Student: A phenylalanine stands out among the glutamates and leucines at a helical site on this Fusobacterium cell surface protein. The binder is an antibody Fv, numbered sequentially along each chain.

Target: MMLVFWKVLGAISLFNLLKPNQNDSNLNYEIEELKEKVNYLERDKKRSELKKEIKNLKYNISKIDREIDNWDCGVEAPYFQNLCEEVAQLELKLFKLEHKLEHLDSYY

Starting design: VH: QVQLVQSGAEVKKPGASVKVSCKASGYNADVGLLHWVRQAPGQGLEWMGWIKLYNGRTNYTQMFQGRVTMTRDTSISTAYMEVSRLRSDDTAVYYCARFPLFPFLAELEDVWGKGTTVTVSS VL: QSALTQPPSASGSPGQSVTISCTGTSSNIGGYNYVSWYQQHPGKAPKLMIYEVSKRPSGVPDRFSGSKSGNTASLTVSGLQAEDEADYYCSSSVGYRYAVFGGGTKLTVL

Here is the predicted structure of the unmutated complex.
Amino acid sequence: MMLVFWKVLGAISLFNLLKPNQNDSNLNYEIEELKEKVNYLERDKKRSELKKEIKNLKYNISKIDREIDNWDCGVEAPYFQNLCEEVAQLELKLFKLEHKLEHLDSYY
Amino acid sequence: QVQLVQSGAEVKKPGASVKVSCKASGYNADVGLLHWVRQAPGQGLEWMGWIKLYNGRTNYTQMFQGRVTMTRDTSISTAYMEVSRLRSDDTAVYYCARFPLFPFLAELEDVWGKGTTVTVSS
Amino acid sequence: QSALTQPPSASGSPGQSVTISCTGTSSNIGGYNYVSWYQQHPGKAPKLMIYEVSKRPSGVPDRFSGSKSGNTASLTVSGLQAEDEADYYCSSSVGYRYAVFGGGTKLTVL
Repeated sequence: MMLVFWKVLGAISLFNLLKPNQNDSNLNYEIEELKEKVNYLERDKKRSELKKEIKNLKYNISKIDREIDNWDCGVEAPYFQNLCEEVAQLELKLFKLEHKLEHLDSYY
Repeated sequence: QVQLVQSGAEVKKPGASVKVSCKASGYNADVGLLHWVRQAPGQGLEWMGWIKLYNGRTNYTQMFQGRVTMTRDTSISTAYMEVSRLRSDDTAVYYCARFPLFPFLAELEDVWGKGTTVTVSS
Repeated sequence: QSALTQPPSASGSPGQSVTISCTGTSSNIGGYNYVSWYQQHPGKAPKLMIYEVSKRPSGVPDRFSGSKSGNTASLTVSGLQAEDEADYYCSSSVGYRYAVFGGGTKLTVL
């Protein structure tokens, strides 16, 4: 986000130096258009990062679920109880991330 | 606000199958375990099993192994419970529900469908 | 045949306290802190009143309380009101894979 934003602002600044005229309303149009593009790219980056995090989380949950399914050392064992608690917490985190993704899609 | 909306009442003959649907809607509707619980007329609650909506994993009580299948369709946030080889003692109200089986954070609430009456008679 | 044993009925007068017991084994109530209590009015779906032995969901009044000792869990309803007349079920986790329910207790407000 920041790197793309600074590259865009840098291009605007250079353009002003190369063609300094009195048409500030045209420059303001260009600045607002670039701000909108930066906002779109930053949302798109957030969306991509959320999707990657969600995918990794689903994979980790499935690993723990398989270990739970194959458990044969007694259900009272502290390790087994910790696995069950961990998967529950990860599933809640998954929900929160999926909600963030849905909210991000409806922001505009 | 999470809601579970179940399909309508069913009348079946012994030996048939019934498939009850449960549509989940709302903020956190697909988190946790979705349970199926039945209640015969004048009797108590009987746990049948659960399904995780997001990945389709299931676990059934031993009594229903081989007769019950729980599935889901994530595109419409709907779970299904099918009982095969119906008998007259399968007559009951069938609920889908989300309730705690192990630790939940306090921000998740229990949710029960209104129930689906299944009557098995000749 | 319930895995958890509840008295079939209980009663109290308005304003009094009533305690409903739920007895299991070390494989469920005794071994885990995942006991829940449900209230069911006639013709309605059950409603969660207590989870994790003693915790109340949002919207459940604090006159409903839960506890356990050994293999026995208890639901106490204090300040009994007419709308508390319902069936009450306990439930427990079994190895985080299964749930079991008690047979239910019909609470009557006299």

Tutor: That is the target's Phe95, near its Glu91, Leu94 and Glu98. All structures and binding effects here are computational predictions, with no experimental measurements behind them.

Student: What happens with heavy-chain Asp30Thr and Gly32Ile?

Tutor: The pair is computed to be favorable and becomes the running best. In CDR-H1, Asp30 sits near the target's like-charged Glu98, while Gly32 makes no lasting contact. Thr30 now rests against target Phe95 and Glu98, and Ile32 against Glu91 and Phe95. Less repulsion and more nonpolar contact could both contribute.

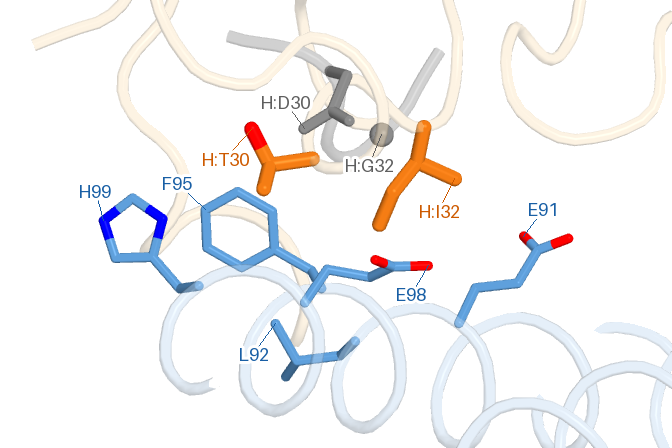
Heavy-chain Asp30Thr and Gly32Ile near target Glu91, Phe95 and Glu98, with old side chains gray, new ones orange and target residues blue. Throughout, dashed lines are the polar contacts of just the one model drawn; the discussion ignores those that don't recur across predictions.

Student: Keeping those, what about heavy-chain Tyr27Asp and Leu33Asn?

Tutor: This design is predicted to bind worse. Tyr27 grazes target Glu102, and Asp27 grazes both it and His99, perhaps bringing like charges too close. Asn33 adds only a faint touch on target Glu91, while heavy-chain Thr30 loses target Glu98.

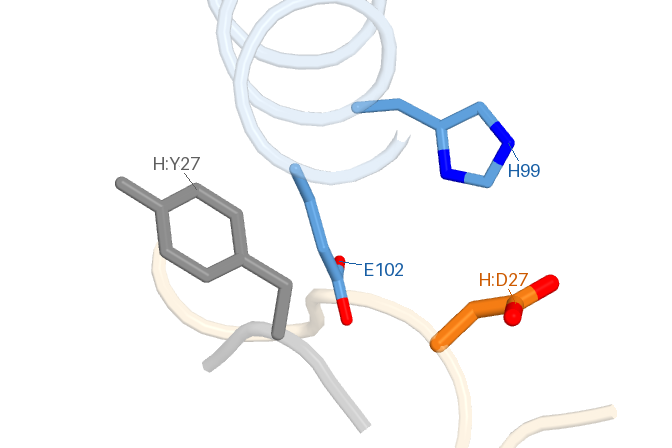
Heavy-chain Tyr27Asp beside target His99 and Glu102.

Student: And heavy-chain Leu33Asn with Glu109Leu?

Tutor: They are predicted to be deleterious. Neither original residue holds onto the target, and the new complex cannot be placed reliably, so contacts do not explain the loss.

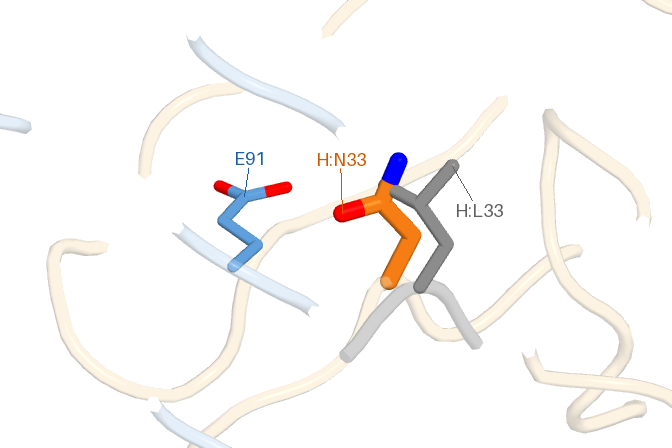
Heavy-chain Leu33Asn near target Glu91.

Student: How do heavy-chain Gly26Phe and Phe102Trp fare?

Tutor: They are predicted to be neutral, so the running best stands. Position 26 stays off the target. In CDR-H3, the larger ring trades target Ala88 for Glu85. Light-chain Arg97 gains target Cys84, but heavy-chain Thr30 and Leu105 lose target Glu98 and Leu92, respectively. The changes may cancel.

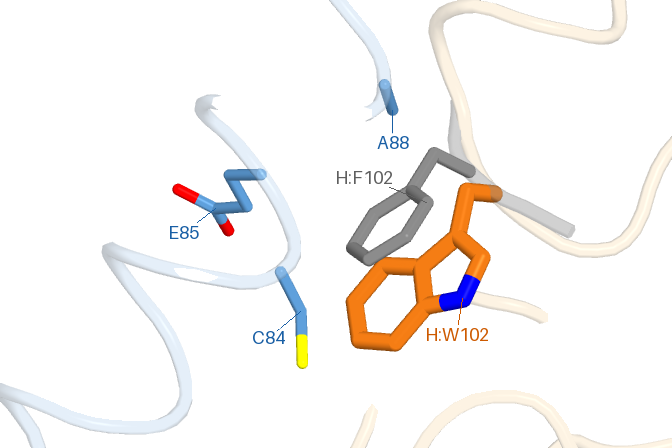
Heavy-chain Phe102Trp with target Cys84, Glu85 and Ala88.

Student: What of heavy-chain Asn55Ser with light-chain Ser27Phe?

Tutor: That combination is predicted to be very harmful. Asn55 only brushes target Asp65, but Ser27 hydrogen-bonds to target Glu76, which a phenylalanine side chain cannot do. That is a possible cause, though the new pose is too uncertain to tell.

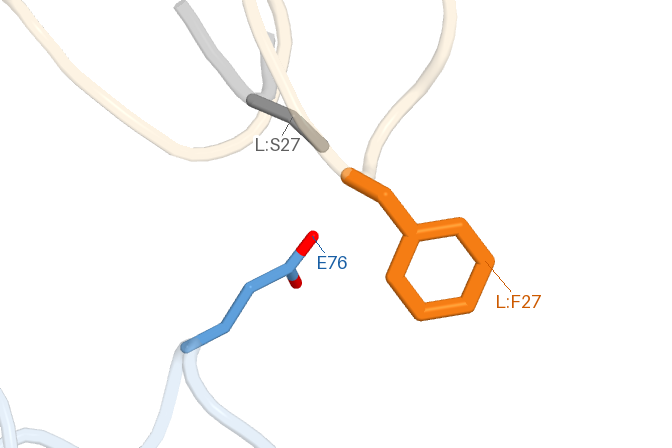
Light-chain Ser27Phe near target Glu76.

Student: Suppose we combine heavy-chain Leu33Asn, Tyr54Phe and Glu109Leu?

Tutor: The result is computed to be unfavorable. In CDR-H2, Tyr54 lies against target Lys58, Glu91 and Leu94 and hydrogen-bonds to Glu91. Phe54, lacking the hydroxyl, meets Lys58 and Ile61 instead, and heavy-chain Asn55 gains a hydrogen bond to target Ser62. Positions 33 and 109 make no lasting contact, yet their edits also lose ground without Tyr54Phe, so the ring need not be responsible.

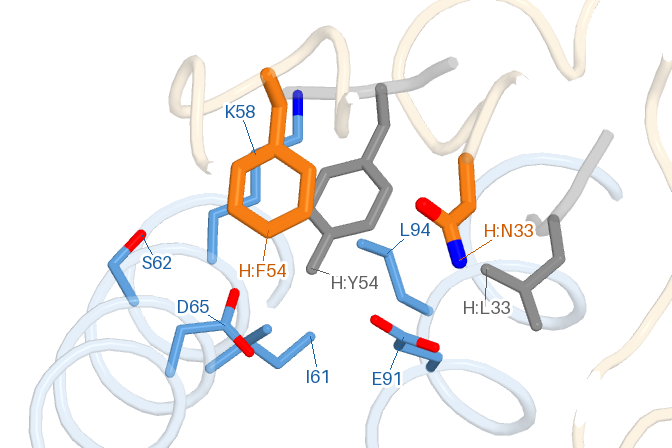
Heavy-chain Tyr54Phe and Leu33Asn with target Lys58, Ile61, Glu91 and Leu94.

Student: What do heavy-chain Thr30Lys and Ile32Gly do alongside light-chain Tyr98Asp?

Tutor: They are predicted to make binding much worse, and no dependable pose emerges. Both heavy-chain edits replace side chains that cover target Phe95. Lysine might seem suited to the target's Glu98, but any such benefit fails to rescue this design. Tyr98 has no stable target contact to lose.

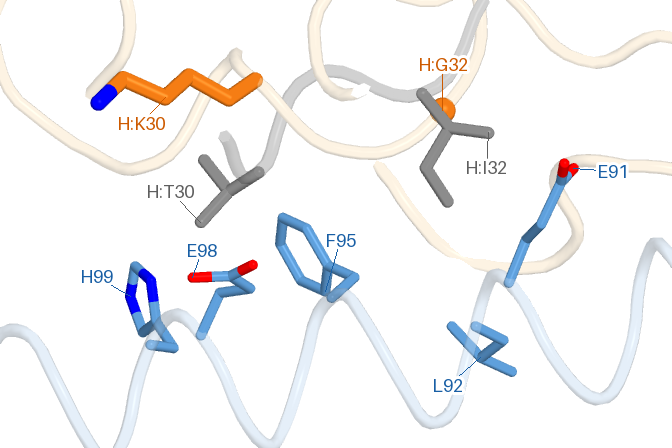
Heavy-chain Thr30Lys and Ile32Gly, overlaid on the earlier pose near target Glu91, Phe95 and Glu98.

Student: How about heavy-chain Lys52Arg and Leu105Ile with light-chain Arg97Met?

Tutor: These are predicted to be strongly deleterious. Lys52 forms salt bridges with target Asp65 and Glu91, Leu105 nestles against target Ala88 and Leu92, and Arg97 leans on target Phe80. The heavy-chain edits preserve chemistry but alter shape, which may matter here; without a trustworthy pose, no edit can be singled out.

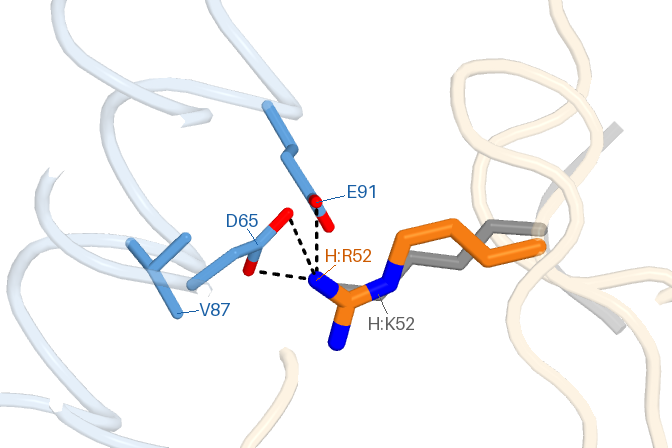
Heavy-chain Lys52Arg with target Asp65, Val87 and Glu91.

Student: And heavy-chain Thr30Lys, Tyr54Glu and Pro100Leu?

Tutor: The set is computed to be highly unfavorable, leaving the pose unresolved. Glu54 replaces a ring touching target Leu94 and Glu91 with a charge that Glu91 could repel. Thr30's fit against target Phe95 is also at risk, and Pro100, though off the target, may shape CDR-H3.

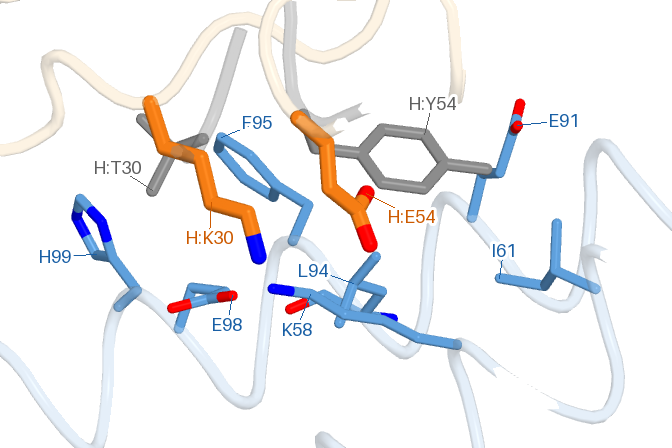
Heavy-chain Tyr54Glu and Thr30Lys, overlaid on the earlier pose near target Glu91, Leu94, Phe95 and Glu98.

Student: What follows from heavy-chain Ile32Leu and Phe102Leu with light-chain Tyr32Asp?

Tutor: The design is predicted to bind worse. Ile32 contacts target Glu91 and Phe95, Phe102 contacts target Ala88, and light-chain Tyr32 contacts target Gln81. Shrinking the rings or moving isoleucine's branch could loosen the fit, but the new arrangement is unclear.

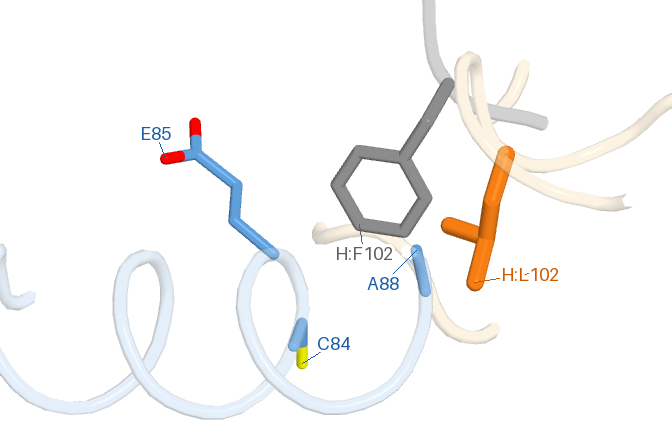
Heavy-chain Phe102Leu with target Cys84, Glu85 and Ala88.

Student: What about heavy-chain Lys52Val and Phe104Tyr with light-chain Tyr96Asp?

Tutor: They are predicted to be severely harmful, with no reliable placement. Valine cannot make Lys52's salt bridges, and aspartate replaces a ring resting on target Cys84, in an acidic neighborhood. Phe104, which lies along target Glu85, Ala88 and Gln89, also gains a hydroxyl that may not fit.

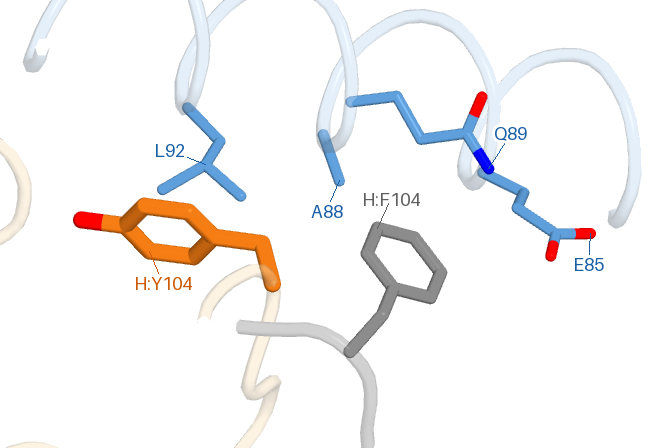
Heavy-chain Phe104Tyr, overlaid on the earlier pose near target Glu85, Ala88 and Gln89.

Student: And heavy-chain Tyr54Phe and Phe104Ala with light-chain Tyr98Asp?

Tutor: This design is predicted to bind much better and becomes the running best. Phe54 gives up the hydrogen bond to target Glu91 and settles against Lys58, Ile61 and Leu94, a largely nonpolar surface. Heavy-chain Asn55 gains hydrogen bonds to target Ser62 and Asp65, and heavy-chain Ile32 reaches target Leu94, though heavy-chain Arg57 loses its salt bridge to Asp65.

Ala104 sheds the ring's contacts and just skims target Leu92, while Asp98 stays off the target. Less bulk in CDR-H3 may let the other loops seat better, but the credit belongs to the edits together.

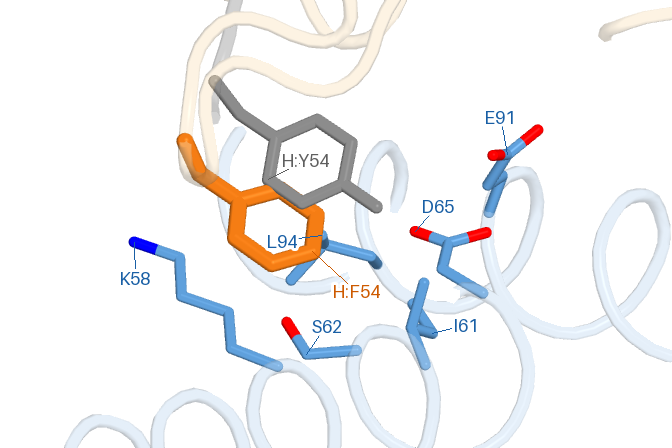
Heavy-chain Tyr54Phe with target Lys58, Ile61, Glu91 and Leu94.

Student: From there, what do heavy-chain Ile32Gly, Phe54Tyr and Ala104Phe do?

Tutor: These reversions are computed to be very unfavorable, and the pose becomes uncertain. They remove Ile32's contacts with target Glu91, Leu94 and Phe95 and restore both the hydroxyl and the bulky ring. Heavy-chain Thr30 and light-chain Asp98 alone are apparently not enough.

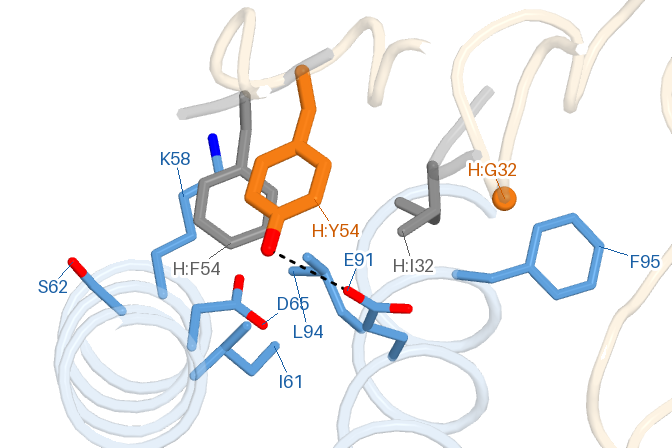
Heavy-chain Phe54Tyr and Ile32Gly with target Ile61, Glu91, Leu94 and Phe95.

Student: How does the running best take heavy-chain Tyr27Phe and Pro103Ser?

Tutor: The pair is predicted to be strongly deleterious. Tyr27 rests on target Glu102, which Phe27 hardly reaches. Ser103 loses proline's contacts with target Ala88 and Leu92, and heavy-chain Thr30 slips off target Phe95. Proline may supply both nonpolar surface and loop rigidity, though its effect is not isolated.

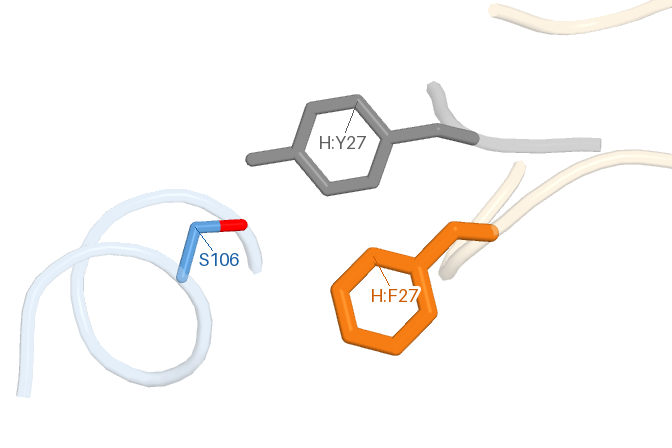
Heavy-chain Tyr27Phe near target Ser106.

Student: And heavy-chain Thr30Lys, Ile32Gly and Phe54Tyr?

Tutor: This design is predicted to bind far worse. Lys30 and Gly32 lose their hold on the target, while Tyr54 regains the hydrogen bond to target Glu91 but leaves Lys58 and Ile61. The binder shifts: heavy-chain Tyr27 and Asn28 move onto target Phe95, and heavy-chain Asn55 and Pro103 lose target Ser62 and Ala88, respectively. The new contacts seem a poor exchange.

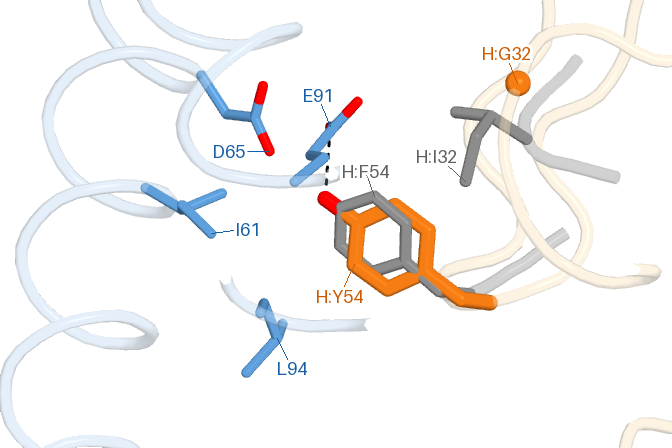
Heavy-chain Phe54Tyr and Ile32Gly near target Ile61, Glu91 and Leu94, with the old binder overlaid on the new pose.

Student: Which design comes out best overall?

Tutor: The one carrying heavy-chain Asp30Thr, Gly32Ile, Tyr54Phe and Phe104Ala with light-chain Tyr98Asp. It is predicted to bind far better than the start, with moderate confidence in the modelled interface.

Final design: VH: QVQLVQSGAEVKKPGASVKVSCKASGYNATVILLHWVRQAPGQGLEWMGWIKLFNGRTNYTQMFQGRVTMTRDTSISTAYMEVSRLRSDDTAVYYCARFPLFPALAELEDVWGKGTTVTVSS VL: QSALTQPPSASGSPGQSVTISCTGTSSNIGGYNYVSWYQQHPGKAPKLMIYEVSKRPSGVPDRFSGSKSGNTASLTVSGLQAEDEADYYCSSSVGYRDAVFGGGTKLTVL

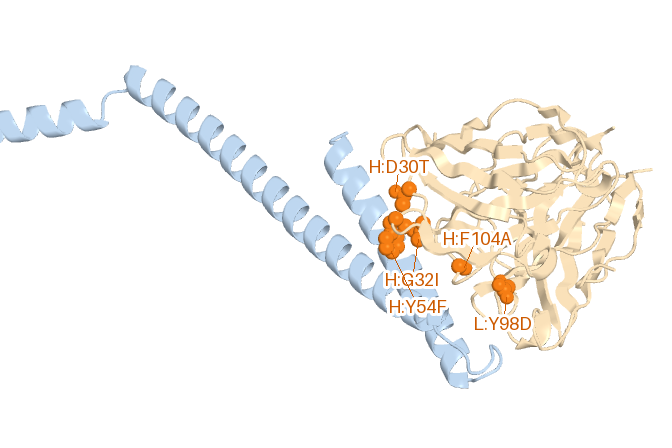
The whole final complex, with the target pale blue, the binder pale orange and side chains that differ from the start as orange spheres.

Student: So what does this target want from a binder?

Tutor: The predictions favor close cover of its Ile61, Leu94 and Phe95, supplied by heavy-chain Thr30, Ile32 and Phe54: a small uncharged residue, a branched hydrophobic one and a nonpolar ring. Heavy-chain Pro103 covers target Ala88 and Leu92, with a small residue beside it at 104, and light-chain Tyr96 lies against target Cys84 and Glu85.

They also favor partners for the target's acids: heavy-chain Lys52 for Asp65 and Glu91, heavy-chain Arg57 and light-chain Arg97 for Asp69, and heavy-chain Asn55 hydrogen-bonding to Asp65 and Ser62.

They disfavor designs with acids at heavy-chain 27, 30 or 54, lysine at 30, glycine at 32, asparagine at 33, or replacements for Lys52 or Pro103. Since the edits come in groups, each single-position preference remains an inference.